Engineer: The binder covers a surface of helices and loops on shikimate kinase from Limosilactobacillus, where charged side chains mix with hydrophobic ones. It is a 67-residue minibinder that meets the target with two helices.

Target sequence: MEIILIGFMASGKTTISQLLGQKLALPVHDLDDEIEARSKLRIPQIFRQYGEPYFRDLEADTLAATIHLPGILATGGGTPLRVRNRQAIRASGAKIILLQAAAGKIYRRLQKRSNRPLATGLSVQAVADLQANRSAAYEECADITINTGELTVQQTIERIITELGNLRHGRLPEDE

Starting design: MSEEIIDVLNEMIDREEYFLRGLEDEMKEMREKGASEEEIREFKKREIKMFEKFFKKMEKKLEKLKQ

Backbone model:
Amino acid sequence: MEIILIGFMASGKTTISQLLGQKLALPVHDLDDEIEARSKLRIPQIFRQYGEPYFRDLEADTLAATIHLPGILATGGGTPLRVRNRQAIRASGAKIILLQAAAGKIYRRLQKRSNRPLATGLSVQAVADLQANRSAAYEECADITINTGELTVQQTIERIITELGNLRHGRLPEDE
Amino acid sequence: MSEEIIDVLNEMIDREEYFLRGLEDEMKEMREKGASEEEIREFKKREIKMFEKFFKKMEKKLEKLKQ
């Protein structure tokens, strides 16, 4: 992989990966899609039949198999929480991009899905607390952090390309 | 907050996200195969009811860990 996207759920990784792949002429891989292809099961069926520990082992094995392919990899929100997965991501040589959004914006994205009668099970504060607890794992992996809270999708892509250019040329980010 | 509580909350959020993704994908596939909107609605209702049982189970687990 040239690029790996990490971040909290509903951070826009899928959308950003597809558009970034078009802009950079790179193939795009989604780890959740690869898990389903490898297992021949939808992820909810994996959880129902085999449970969380099995899913997390399958996620780690699929990451290890996929991470050597060329292109852009979008990971699951929980992927960097396992030490094995963080080690694989860091050892890949890819540029690791953290997409970080405000907890309130993530909560609103979750609410916009028409089929979310269960979205009220998680408050804005609960999302913020989980995001804070995940930050150490994300920051350990990330080469670049993009705060997407006030950015459009297009602005996010342009910021990513700028930051990738800064890393390649050894320049520091311009902001204070 | 304990690591065990954080693990349960992470599982609940991740499972809900994957549930909703899988539900949307299955409903789309049912339409492509010619299922009626009523059949799709009944499928959705059954799947949501099953997921609510899981979510309630995880809430009880969370309550025990907070004691």

What stands behind the comparisons?

Analyst: Every structure and binding outcome here is computed, not measured. Each candidate makes one substitution in the running best, which at first is the starting design.

Engineer: Take R to K at position 21, in the binder's first helix. Does it retain less affinity than the running best?

Analyst: No, it is predicted to retain about the same, so the starting design stays. Binder R21 forms salt bridges with target D32, D33 and E36, whereas lysine finds no lasting partner. Binder N10 gains a hydrogen bond to target N133, but the contacts don't clearly explain why losing the bridges costs so little.

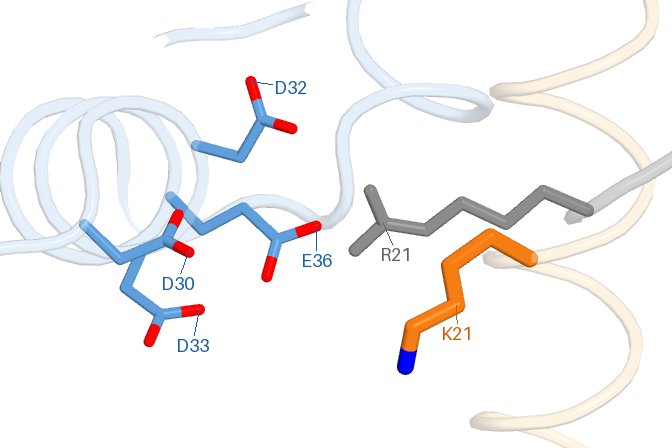
R to K at position 21 near target D32, D33 and E36, with the old side chain gray, the new one orange and target residues blue. These views use one predicted model apiece and draw its polar contacts as dashes; a bond that most other predictions lack is treated as absent in the text.

Engineer: Does R to Y at position 21 improve complementarity?

Analyst: No, predicted binding worsens sharply. The binder cannot be placed reliably, so tyrosine's contacts are unknown. A bulky neutral ring may suit this acidic patch less than a flexible, positive arginine or lysine does.

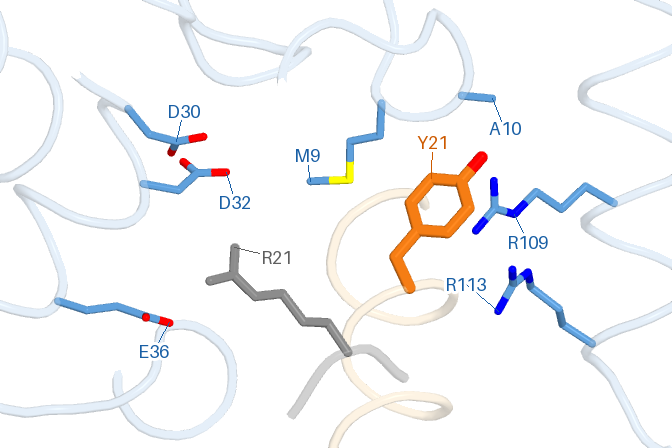
R to Y at position 21, with target D30, D32, E36 and R113.

Engineer: Classify R to V at position 15, also in the first helix: enhancing, neutral or detrimental?

Analyst: Detrimental, by prediction. Binder R15 rests against target F47, while the valine version has no trustworthy bound arrangement. Short, branched valine may fail to reach that ring, and it generally suits helices less well.

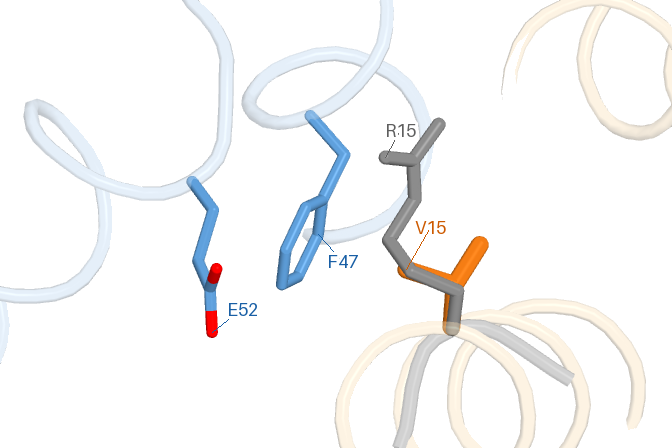
R to V at position 15, with target F47 and E52.

Engineer: Which direction does binding move with I to E at position 6, early in that helix?

Analyst: Downward, as modelled. Binder I6 lies against target N133, and the complex with glutamate is too uncertain to read. Possibly a charge is unwelcome where a nonpolar side chain was packing.

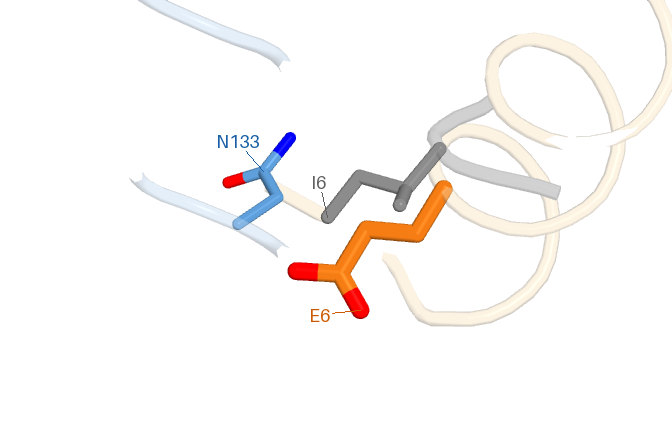
I to E at position 6, beside target N133.

Engineer: Is E to N at position 11 an upgrade over the running best?

Analyst: No, it's a predicted sideways move and isn't kept. Binder E11 sits against target E52, a like charge, and asparagine turns that into a hydrogen bond. The pairing looks friendlier, but the original repulsion presumably costs little.

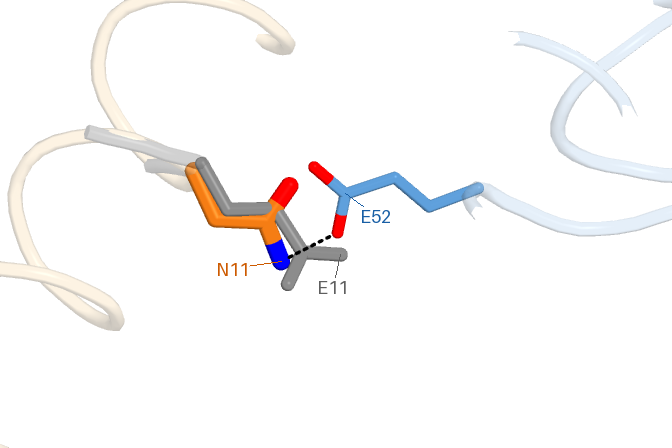
E to N at position 11, beside target E52.

Engineer: Does the candidate with R to Y at position 15 hold less affinity?

Analyst: No, its computed affinity is about the same, and arginine stays. Tyrosine keeps the contact with target F47, adds P44 and R48, and hydrogen-bonds to R48. Meanwhile, salt bridges from binder E17 to target R116 and binder R21 to target E36 disappear, so gains and losses may cancel.

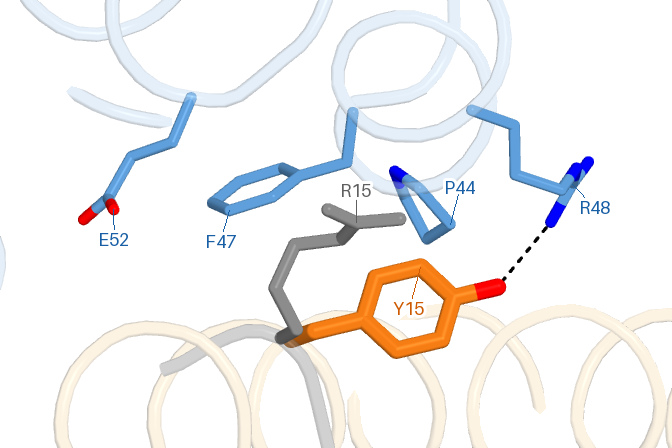
R to Y at position 15, with target P44, F47 and R48.

Engineer: Does D to L at position 25, late in the first helix, improve the fit?

Analyst: Yes, predicted binding improves, and this becomes the running best. Binder D25 bridges to target R42 but also sits near the negative E36. Leucine packs against R42 without any charge. Relief of that repulsion, along with the packing, plausibly outweighs losing both this bridge and the one from binder R21 to target D32.

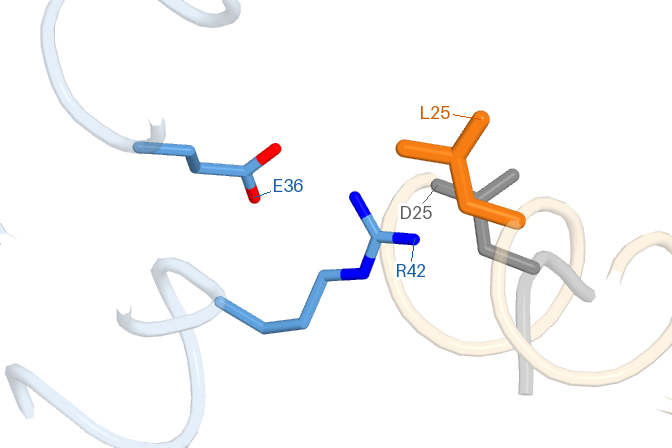
D to L at position 25, with target E36 and R42.

Engineer: With L25 carried forward, how would you classify Y to M at position 18, midway along the helix?

Analyst: Strongly detrimental to predicted affinity. Methionine still touches target I43, F47 and F55, but gives up tyrosine's packing and hydrogen bond with D32. Binder L25 also loses contact with target R42. This suggests that hydrophobic contact alone is insufficient at position 18.

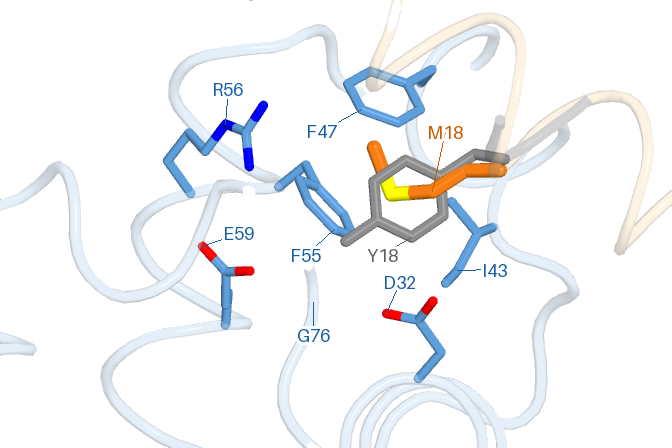
Y to M at position 18, with target D32, I43, F47 and F55.

Engineer: Which way does binding go with R to K at position 21, now alongside L25?

Analyst: Steeply downward in the prediction. Arginine here lies against target D32 and bridges to D33 and E36, while lysine bridges only to D32. The same substitution is neutral in the starting design, so arginine's broad charged group seems to matter more once position 25 is leucine.

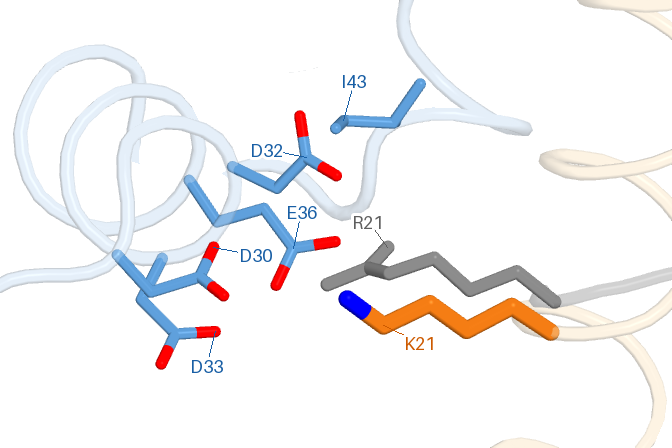
R to K at position 21, with target D32, D33, E36 and I43.

Engineer: Is E to L at position 16 an upgrade?

Analyst: No, modelled binding stays level, and glutamate remains. Leucine cannot make binder E16's hydrogen bond to the backbone of target A119, but it keeps L118 and reaches L110. Binder M12 also gains target L122. The added packing may offset the polar losses, which include binder E17's bridge to target R113.

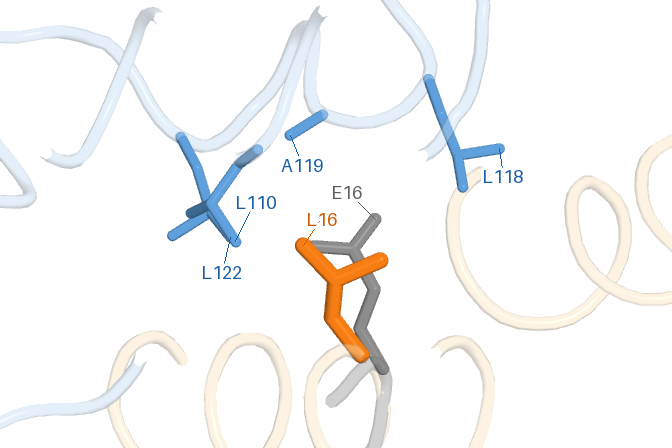
E to L at position 16, with target L110, L118 and A119.

Engineer: Does N to E at position 10 leave less affinity than the running best has?

Analyst: Yes, it is predicted to leave less. Binder N10 hydrogen-bonds to target N133 and R134, whereas glutamate touches L130 and forms a salt bridge with R134. The neutral amide, able to both donate and accept hydrogen bonds, may fit better, though the contacts alone don't settle it.

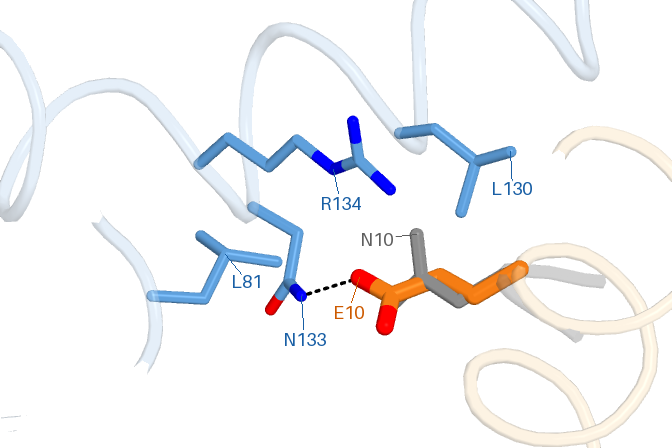
N to E at position 10, with target L130, N133 and R134.

Engineer: Does E to I at position 16 make the interface more complementary?

Analyst: No, computed binding worsens, despite some new contacts elsewhere. Isoleucine keeps target L118 and loses the backbone bond to A119, as leucine does, but doesn't reach L110. Its branching close to the backbone may prevent that compensating contact.

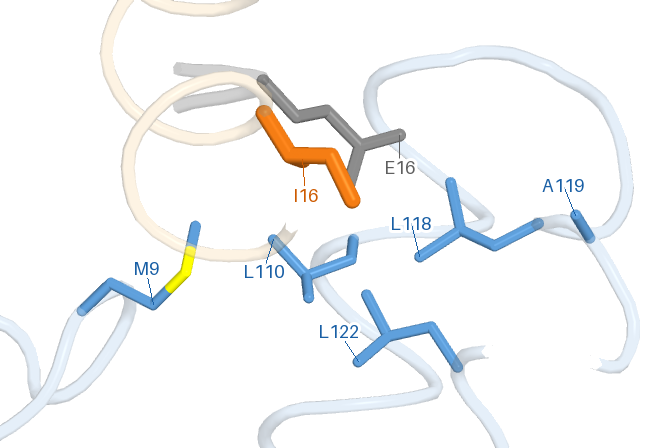
E to I at position 16, with target L110, L118 and A119.

Engineer: Is I to M at position 13 enhancing, neutral or detrimental?

Analyst: Neutral, as predicted, so isoleucine stays. Both side chains nestle among target F8, M9, L122 and L130. This hydrophobic patch apparently accepts either a branched or a flexible nonpolar chain of similar size.

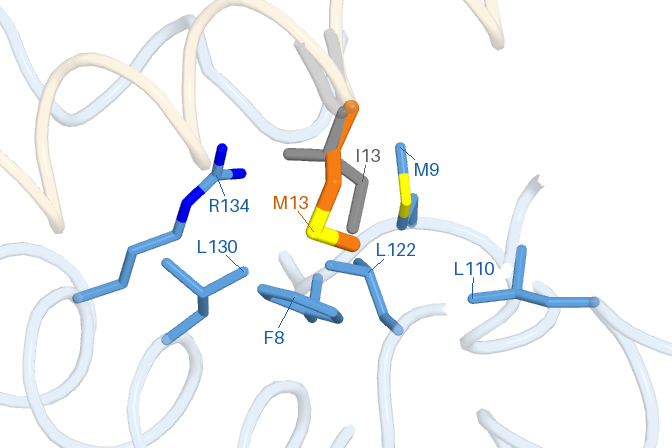
I to M at position 13, with target F8, M9, L122 and L130.

Engineer: Where does binding move with D to S at position 14?

Analyst: Downward, by prediction. Binder D14 forms salt bridges with target R56 and R134, while serine offers only a hydrogen bond to R56. A small neutral hydroxyl is probably a poor substitute for a negative charge between arginines.

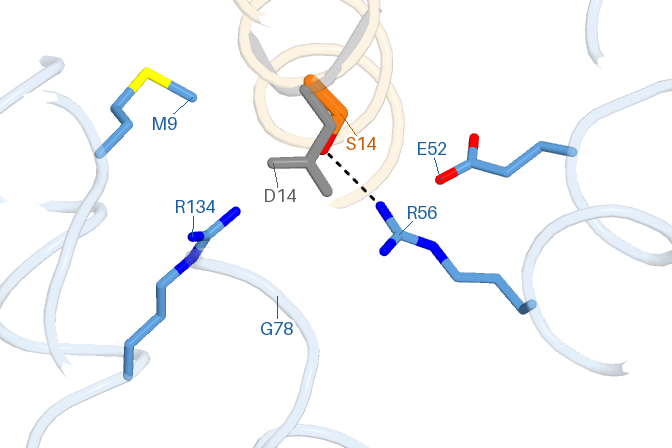
D to S at position 14, with target R56 and R134.

Engineer: Is E to V at position 17 a step up from the running best?

Analyst: No, it's a step sideways in predicted binding and isn't carried forward. Valine keeps the contact with target M9 but loses the salt bridge to R113. Binder E24 picks up that arginine instead, which may cover the loss.

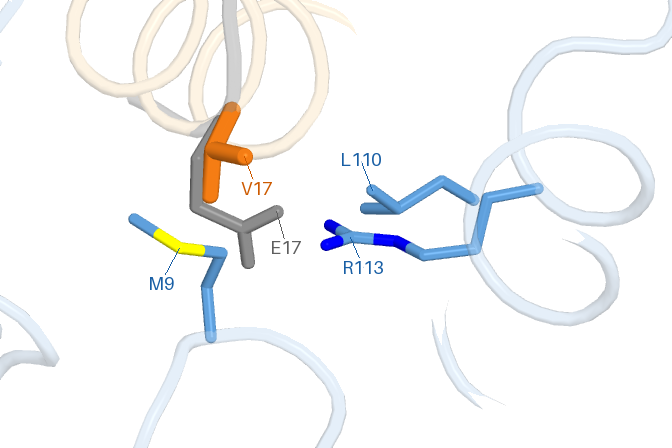
E to V at position 17, with target M9 and R113.

Engineer: Does the candidate with E to K at position 17 retain less affinity?

Analyst: Yes, far less, as modelled. Lysine bridges to target D32, abandoning glutamate's contacts with M9 and R113. Since valine is tolerated, losing the negative charge is unlikely to be the whole cause. The lost M9 packing, or a positive charge near R113, is more plausible.

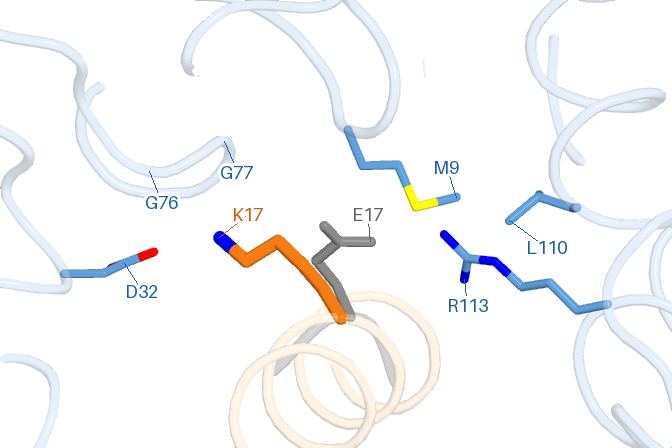
E to K at position 17, with target M9, D32 and R113.

Engineer: Does Y to K at position 18 improve complementarity?

Analyst: No, predicted binding is essentially unchanged, and tyrosine stays. Lysine's hydrocarbon stretch lies against target I43, F47 and F55, while its charged tip replaces the hydrogen bond to D32 with a salt bridge. Unlike methionine, it does both of tyrosine's jobs, which probably explains the difference.

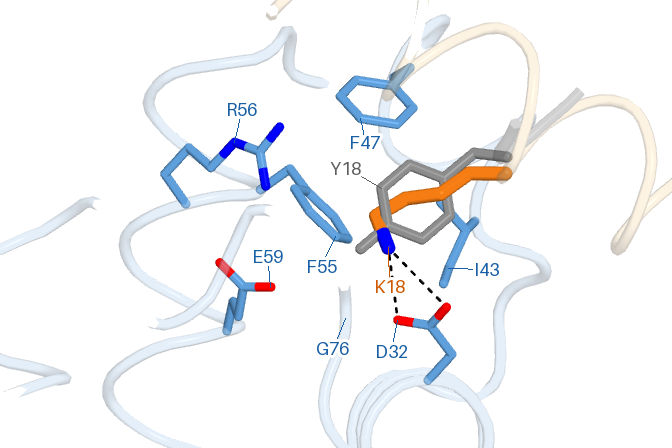
Y to K at position 18, with target D32, I43, F47 and F55.

Engineer: How would you classify F to W at position 55, in the binder's second helix?

Analyst: Enhancing for predicted affinity, and it becomes the running best. Binder F55 touches target L118, whereas tryptophan lies along T120, G121 and L122. Binder I6 also gains target L130, and binder L9 gains target L122 and A126. The larger ring may cover this loop better and help seat the first helix, although binder N10 loses target N133 and binder E16 loses target L118.

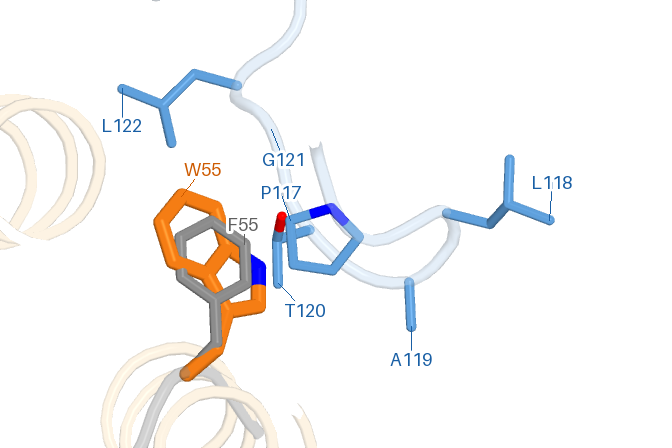
F to W at position 55, with target L118, T120, G121 and L122.

Engineer: Which design is best overall?

Analyst: The one combining D to L at position 25 with F to W at position 55. It is predicted to bind far better than the start, and its interface is modelled with confidence.

Final sequence: MSEEIIDVLNEMIDREEYFLRGLELEMKEMREKGASEEEIREFKKREIKMFEKFWKKMEKKLEKLKQ

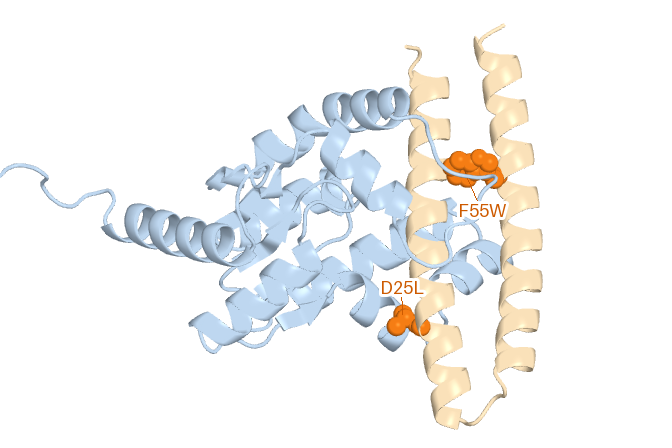
The whole final complex, with the target pale blue, the binder pale orange and the substituted L25 and W55 as orange spheres.

Engineer: So what does this target want from a binder?

Analyst: The predictions favor a first helix that carries most of the interface and matches each patch it crosses. Nonpolar side chains at binder positions 6, 9 and 13 cover the region around target L122 and L130, with isoleucine or methionine serving at 13. Beside them, they favor a neutral amide at 10 and an acid at 14, which pairs with target R56 and R134.

Position 15 does best with a side chain long enough to reach target F47. Position 18 appears to need a hydrophobic body plus a polar tip for target D32, as tyrosine and lysine provide. Glutamate or leucine serves at 16, and glutamate or valine at 17. Farther along, the favored pair is arginine at 21, facing the target's acidic patch, and uncharged leucine at 25, against target R42. On the second helix, tryptophan at 55 covers the target loop from T120 to L122.

The predictions argue against glutamate at 6 or 10, serine at 14, valine at 15 and isoleucine at 16. The largest computed losses come from lysine at 17, methionine at 18, tyrosine at 21 and, with L25 present, lysine at 21. They also caution against counting on a new salt bridge without weighing the packing and polar contacts it displaces.